The starting design is an antibody Fv modelled against a bacterial ubiquitin Mut7-C domain-containing protein, possibly just one domain of it.

Target sequence: MKKINIELRLFITLKQYLPEGSSEGRAVMSFDYGSTIGDIISILNIPVDQQKLILINGVSQGISDEINTRVLNDGDIVSMFPPVGGG

Starting design: VH: EVQLQQSGPELVKPGASVKISCKASGYPLTGLKINWMKQSPEKSLEWIGEIEMQDESTTDNQKFKAKATLTVDKSSSTAYMQLKSLTSEDSAVYYCARGDFDYWGQGTSVTVSS VL: DIVLTQSPASLAVSLGQRATISCRASESNSNNKNLNMQWYQQKPGQPPKVLIYAISVGDSGVPARFSGSGSGTDFSLNIHPVEEDDIAMYFCQQIKGKSRTFGGGTKLEIK

Modelled complex:
């Protein structure tokens, strides 16, 4: 199966879900071609019921339920942010 | 670590064309997405467009569609922007940056003078 | 297309005081948590450097004295306390769909 590489960036409390040895909230991860944001969430055991803002290459992908089926492309930069403050 | 190295400054005459390079190095390289920006002497920034290294697809700011052509050479991990029919209004610093704008090239100064 | 209007264009602030830079979007955003507004610092002779993602989240290594906030059409970058190293241009940027719009920039100087 063809592989893709993505750069994952988790912010604030989400940093805890990155693999051991990750630097400054960043990790490069390999996935099968056709993998989705949901596959990232599943593999890292990020709670599915936790709200998170997800960006792909800076572009917001919406709130968690709709973004789980978004297909990843090789070289994507995926950033995840927890809900910040009451703001 | 990702590095974006741009080609050197250009001094050109009106009506000419120039091709600016942006060489990506670091990890990962093959799927990189490169954005191009223009910064005028008045310091305003404008997004020109984005090119995906892997499939060469582009998303362009309509304002620049007739001015700029974006290309890539995957074997050298280099993105290019060609500016054509140059006028003094094209004098600017041009930047490349990767997909979420966290890494930028050092900039390429283009000066169009008669 | 979205237009971002930054104000002021130039700002002089005493060391240790607060600098506030405004960025107003031409279209309202109904859900702040779904918006990526980024803030940049640009020192003379250097490319812009991202400070803030997603309205309010500082990039790794960015000092806590930089903070972002806002909702709807009104967004701001606060620098408190201002230090001499903060002399720079500052830009906001909205990334939405196929749009990557920058504000006009704000020059920060020390009084």
């Amino acid at each position: 199966m063809k592989k893709i590489n993505i750069e994952l960036r988790l912010f604030i409390t989400l940093k805890q879900y990155l693999p051991e040895g990750s630097s400054e909230g960043r990790a490069v991860m390999s996935f099968d071609y056709g993998s989705t944001i949901g596959d990232i969430i599943s593999i890292l055991n990020i709670p599915v019921d936790q709200q998170k803002l997800i960006l792909i290459n800076g572009v917001s992908q919406g709130i968690s339920d709709e973004i789980n089926t978004r297909v990843l492309n090789d070289g994507d930069i995926v950033s995840m942010f927890p809900p910040v403050g009451g703001g | 670590e990702v590095q974006l190295q741009q080609s050197g400054p250009e001094l050109v005459k009106p009506g000419a064309s120039v091709k600016i390079s942006c060489k990506a190095s670091g990890y990962p390289l093959t799927g990189l997405k490169i954005n191009w920006m223009k910064q005028s002497p008045e310091k305003s920034l404008e997004w020109i467009g984005e090119i995906e290294m892997q499939d060469e697809s582009t998303t362009d700011n309509q304002k620049f569609k007739a001015k700029a052509t974006l290309t890539v050479d995957k074997s050298s991990s280099t993105a290019y922007m060609q500016l054509k029919s140059l006028t003094s209004e094209d004098s600017a610093v041009y930047y490349c940056a990767r997909g979420d704008f966290d890494y930028w090239g050092q900039g390429t100064s283009v000066t169009v003078s008669s | 297309d979205i237009v971002l209007t930054q104000s002021p264009a130039s700002l002089a602030v005493s060391l240790g005081q607060r600098a506030t830079i405004s960025c107003r979007a031409s279209e309202s955003n109904s859900n702040n948590k779904n918006l990526n507004m980024q803030w940049y610092q640009q020192k003379p002779g250097q490319p812009p450097k991202v400070l803030i993602y997603a309205i309010s989240v500082g990039d790794s290594g960015v000092p806590a004295r930089f903070s972002g906030s806002g909702s709807g059409t009104d967004f701001s970058l606060n620098i408190h306390p201002v230090e001499e190293d903060d002399i720079a241009m500052y830009f906001c940027q909205q990334i939405k769909g196929k749009s990557r719009t920058f504000g006009g920039g704000t020059k920060l100087e020390i009084k």

Numbering is sequential along each chain. All structures and effects on binding are presumably reasonable computed guesses, not measurements.

The heavy chain meets charged strands of the target: heavy-chain R98 pairs with target E7, D100 with target R9, and D102 with target R9 and R26. Light-chain Y53, A54 and V57 cover a hydrophobic patch of target F11, I12 and F81, while light-chain N34, N36 and I95 lie along the target's G58–S60 loop.

## Variant 1

Heavy-chain Y27S with light-chain K33R ranks far below the starting design. Previously, heavy-chain Y27 rested against target V28 and light-chain K33 against target I63. The variant has no reliable placement, so its contacts are unknown. Losing the aromatic ring may contribute, but the mutations cannot be separated.

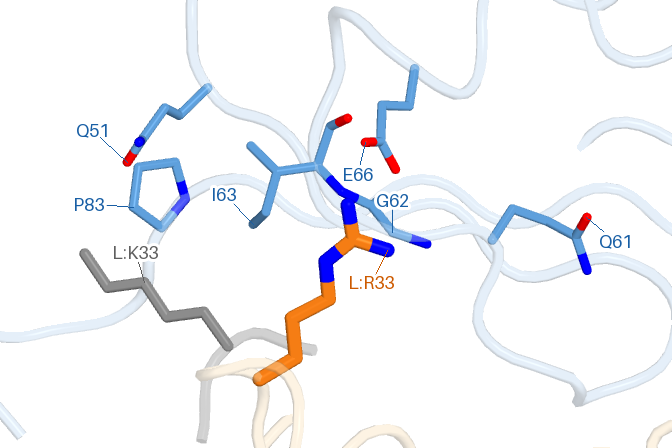
Light-chain K33R, overlaid on the earlier pose near target Q61, I63 and E66, with the old side chain gray, the new one orange and target residues blue. Only one of the repeated predictions is pictured each time, with dashes for its possible hydrogen bonds; the text goes by what most predictions agree on, which may be fewer bonds.

## Variant 2

With light-chain V57Y and G58L, predicted affinity increases. Light-chain V57 touched target F11, I12 and F81. The tyrosine keeps only the F81 contact but hydrogen-bonds to the backbone of target P82, while light-chain A54 loses F81. Light-chain position 58 only grazes target F11 before and after. A ring with a polar tip plausibly suits this hydrophobic patch bordered by accessible backbone, though neither mutation is tested alone. Both carry forward.

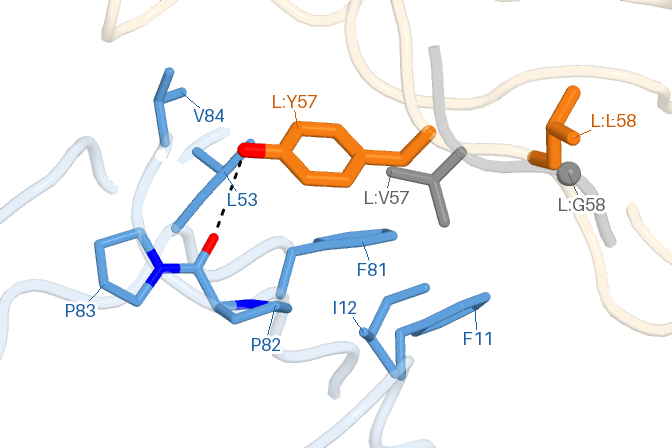
Light-chain V57Y and G58L beside target F11, I12, F81 and P82.

## Variant 3

Heavy-chain L32R and K33R with light-chain L35Y give a better predicted binder than the best design so far. Heavy-chain L32 had no stable contact, whereas R32 lies against target D74 and G75 and forms a salt bridge with D74. Heavy-chain K33 only brushed target N57, but R33 settles against it and pairs with target D76. Light-chain position 35 stays marginal.

Hydrogen bonds from heavy-chain T30 to target D74 and from the light-chain N34 backbone to target S60 disappear. Matching this acidic loop with positive charge probably outweighs those losses. All three mutations are kept.

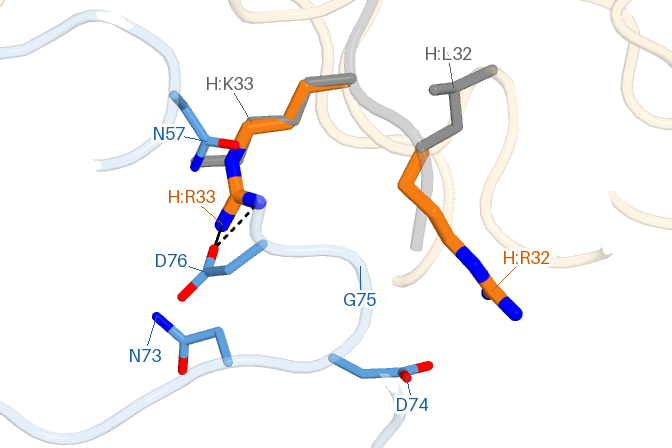
Heavy-chain L32R and K33R near target N57, D74, G75 and D76.

## Variant 4

Light-chain N29L with G97E ranks lower. Light-chain position 29 makes no lasting contact either way, and position 97 still only skims target V59. Light-chain Y35 gains target L53 and V84, but light-chain N36 loses target L55 and trades its hydrogen bond to the target G58 backbone for one to S60. Any harm seems indirect.

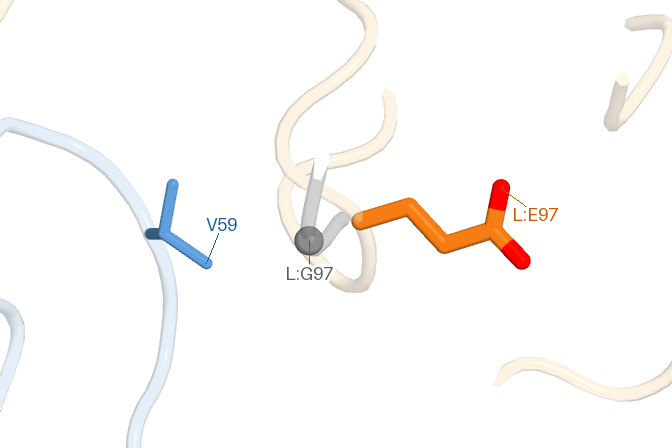
Light-chain G97E next to target V59.

## Variant 5

Predicted affinity decreases sharply with heavy-chain D102Y plus light-chain I95E and G97N. Heavy-chain Y102 touches target R9 and R26 and hydrogen-bonds to R26, but aspartate's salt bridges to both are gone. Light-chain E95 loses target G58 and puts a charge against hydrophobic target V59, from which light-chain N97 disengages. Both the lost and the added charge could be costly.

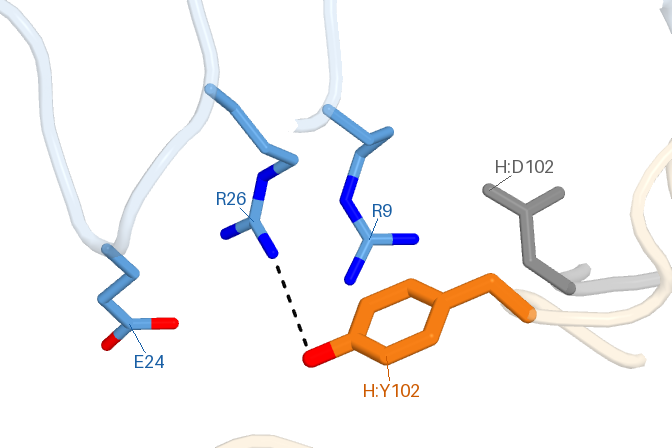
Heavy-chain D102Y among target R9, E24 and R26.

## Variant 6

Heavy-chain D102Y with light-chain Y35W and R100P yields a much poorer predicted binder. Heavy-chain Y102 again gives up the salt bridges, merely leaning on target R9, and light-chain Y53 loses its hydrogen bond to R9. The mutated light-chain positions have little target contact before or after. Two large drops sharing D102Y suggest that the acid matters, despite its closeness to target E7.

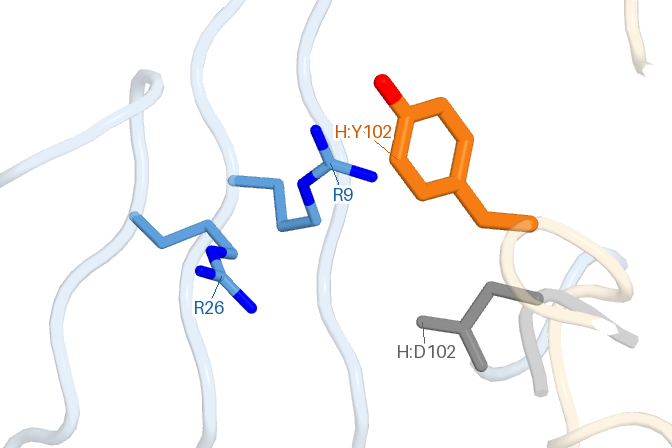
Heavy-chain D102Y with target R9 and R26.

## Variant 7

Heavy-chain T30I with G99T ranks higher. Heavy-chain T30 had no consistent partner by this stage, whereas I30 sits against target E7 and V28. Heavy-chain G99 only grazed target N57, but T99 contacts both N57 and I77, while heavy-chain R33 eases away from N57. These compact, branched side chains probably fill gaps over the target's strands. The variant becomes the best design so far.

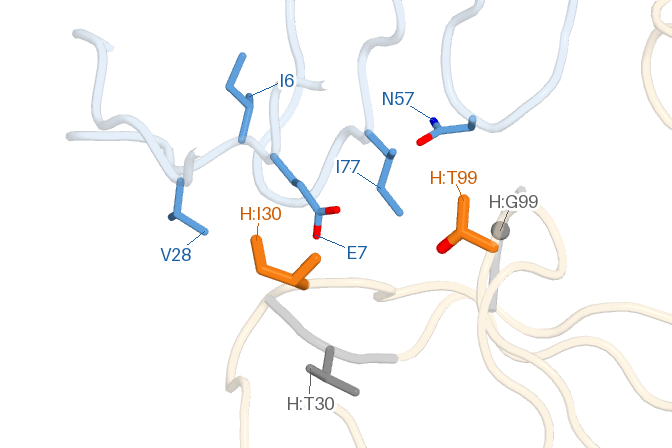
Heavy-chain T30I and G99T against target E7, V28, N57 and I77.

## Variant 8

Predicted affinity falls with heavy-chain P28G and light-chain N34S. Neither old residue held the target, and of the new ones only light-chain S34 even brushes it, at target S60. The losses are next door: heavy-chain Y27 leaves target V28, and light-chain N32 leaves target L53 and S60. The original residues may help shape their loops, especially the rigid proline.

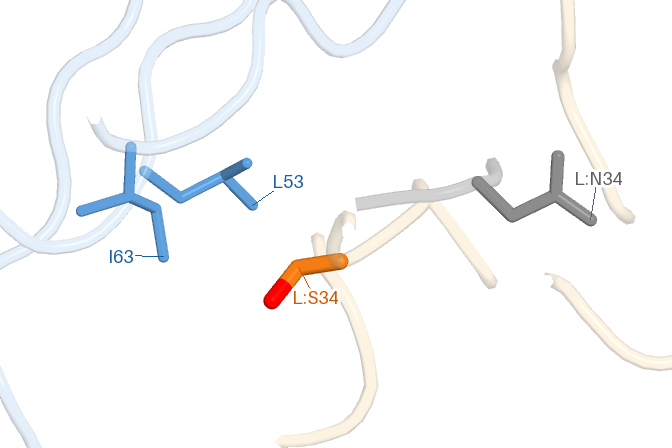
Light-chain N34S near target L53 and I63, with the old binder overlaid on the new pose.

## Variant 9

Heavy-chain D100T and light-chain D59E make a poorer predicted binder. Heavy-chain T100 exchanges aspartate's salt bridge with target R9 for contact with target N57 and I77, and heavy-chain T99 loses I77. Light-chain E59 keeps the salt bridge to target R26 and adds one to R9. Supplying that charge from the light chain apparently does not make up for the changes in the heavy-chain loop.

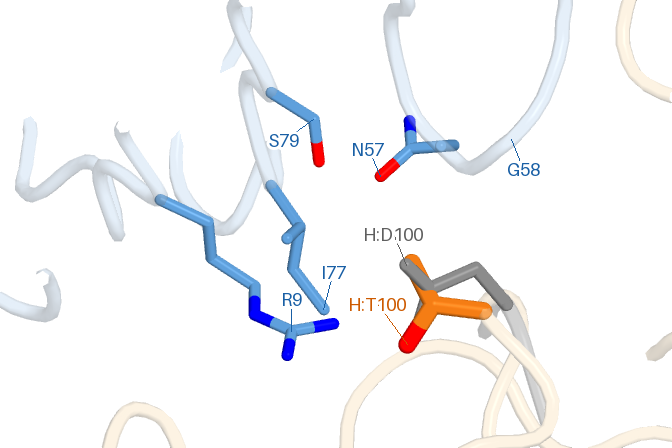
Heavy-chain D100T near target R9, N57 and I77.

## Variant 10

The variant with heavy-chain L29A and G31D ranks far lower. Shortening heavy-chain L29 removes its contact with target N5. Heavy-chain G31 only skirted target G75 and I77, whereas D31 presses against I77, which heavy-chain T99 loses. Light-chain D59 also loses its salt bridge to target R26. An acid probably fits poorly on a hydrophobic residue beside an acidic loop, though the lost leucine may matter too.

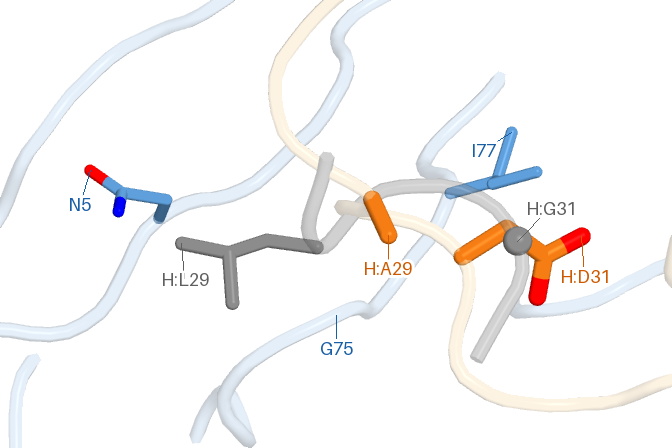
Heavy-chain L29A and G31D by target N5, G75 and I77.

## Variant 11

Heavy-chain T99F with light-chain Y57W greatly decreases predicted affinity. Heavy-chain T99 contacted target N57 and I77. Light-chain Y57 by now touched target I12, F81 and G86 while hydrogen-bonding to the P82 backbone. The variant cannot be placed with confidence, so crowding by the larger rings and loss of the tyrosine hydroxyl remain guesses.

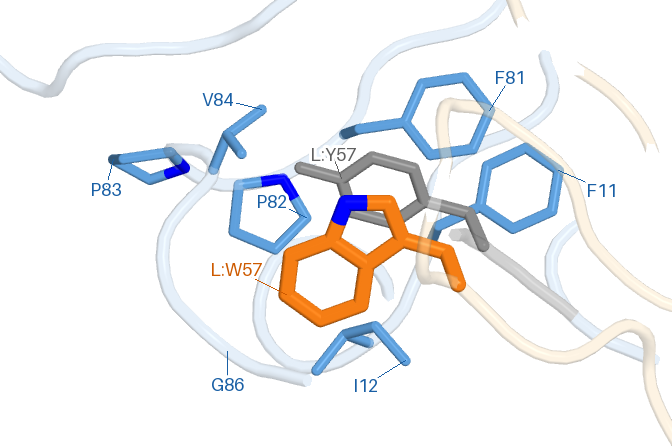
Light-chain Y57W near target I12, F81, P82 and G86.

## Variant 12

Heavy-chain R33S and D100W produce a far poorer predicted binder. Heavy-chain R33 was only grazing target N57, but D100 held a salt bridge with target R9. No dependable binding arrangement emerges. Replacing that acid with a bulky, neutral ring is the more obvious suspect.

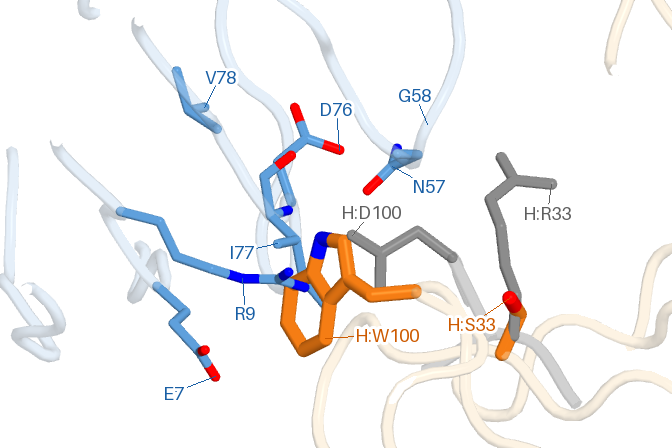
Heavy-chain D100W and R33S, overlaid on the earlier pose near target R9, N57, D76 and I77.

## Variant 13

With heavy-chain R98E and light-chain S60T, the design ranks much lower. Heavy-chain R98 paired with target E7 and touched target I77, though it lay near the like charges of target R9 and R26. E98 pairs with R9 but loses E7 and I77. Light-chain position 60 slips from target E24 to a faint contact with target K15. The new salt bridge seemingly cannot offset these losses.

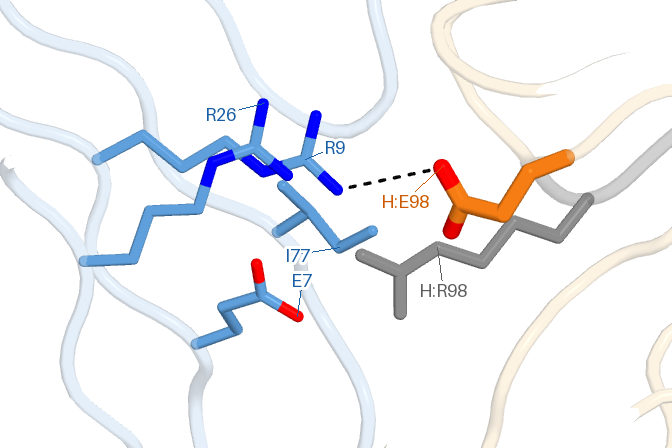
Heavy-chain R98E among target E7, R9, R26 and I77.

## Variant 14

Predicted affinity drops steeply with heavy-chain T99Y and light-chain R100N. Heavy-chain Y99 keeps threonine's contacts with target N57 and I77, and light-chain position 100 loses only glancing ones. Elsewhere, heavy-chain Y27 gains target E7 and R26, while light-chain N32, N36 and Y57 lose target L53, L55 and I12, respectively. The larger ring may shift the whole Fv, which would also fit the T99F result.

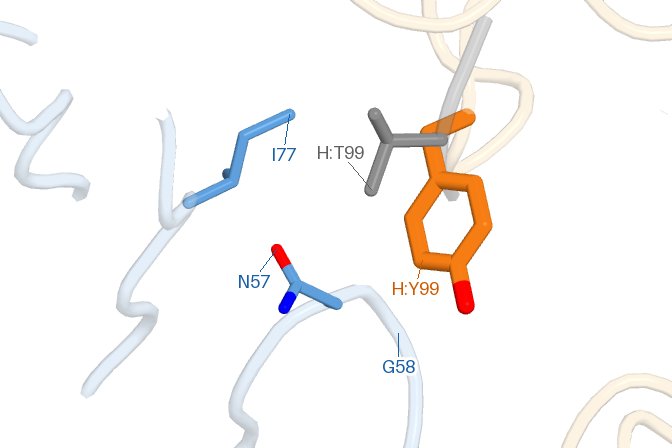
Heavy-chain T99Y beside target N57, G58 and I77.

## Variant 15

Heavy-chain D100E with light-chain Y57A and R100Y ranks far lower. The modelled placement is too uncertain to give new contacts. Alanine removes the ring and hydroxyl that engaged target F81 and P82, and glutamate lengthens the side chain that paired with target R9. Light-chain R100 had little contact to lose. The mutations' separate effects are unknown.

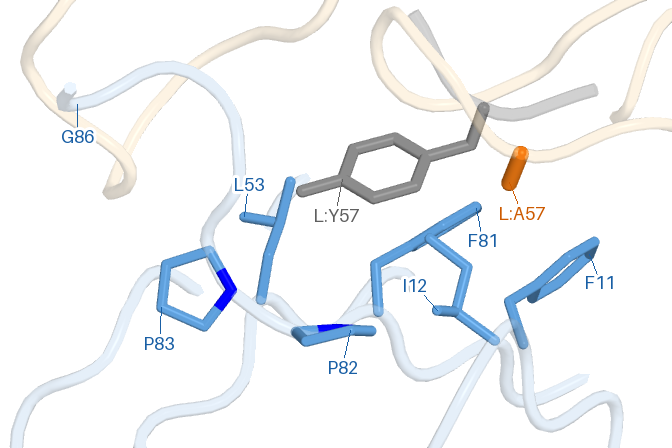
Light-chain Y57A near target F11, I12, F81 and P82.

## What the predictions favor

Variant 7 is the best overall, with a confidently modelled interface and much higher predicted affinity than the start. It carries heavy-chain T30I, L32R, K33R and G99T, and light-chain L35Y, V57Y and G58L.

Final design: VH: EVQLQQSGPELVKPGASVKISCKASGYPLIGRRINWMKQSPEKSLEWIGEIEMQDESTTDNQKFKAKATLTVDKSSSTAYMQLKSLTSEDSAVYYCARTDFDYWGQGTSVTVSS VL: DIVLTQSPASLAVSLGQRATISCRASESNSNNKNYNMQWYQQKPGQPPKVLIYAISYLDSGVPARFSGSGSGTDFSLNIHPVEEDDIAMYFCQQIKGKSRTFGGGTKLEIK

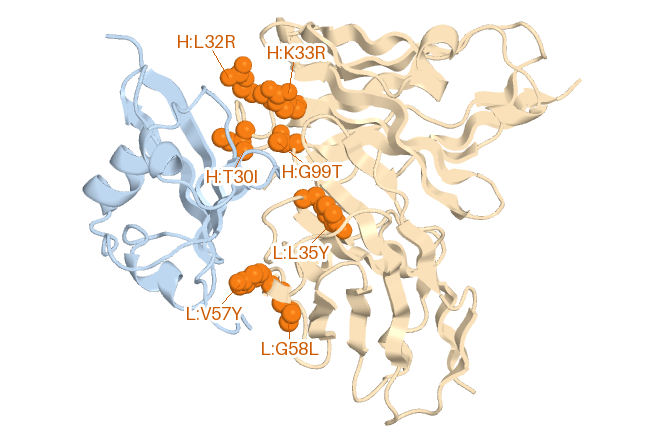
The final complex, with the target pale blue, the binder pale orange and side chains that differ from the start as orange spheres.

Because mutations came in groups, individual preferences are inferences. The predictions favor matched charges: heavy-chain aspartates at 100 and 102 facing target R9 and R26, and heavy-chain arginines at 98 and 32 facing target E7 and D74. They favor tyrosines at light-chain 53 and 57 over the patch around target F81, where hydroxyls can reach target R9 and the P82 backbone. Compact, branched residues suit heavy-chain 30 and 99, against target V28 and I77, with heavy-chain Y27 and L29 and light-chain I95 supplying further nonpolar contact.

The predictions disfavor removing those charges, placing aromatic rings at heavy-chain 99, shrinking the nonpolar anchors, and setting acids against target I77 or V59. Even loop residues with little target contact warrant care, since changing them can disturb their neighbours' contacts.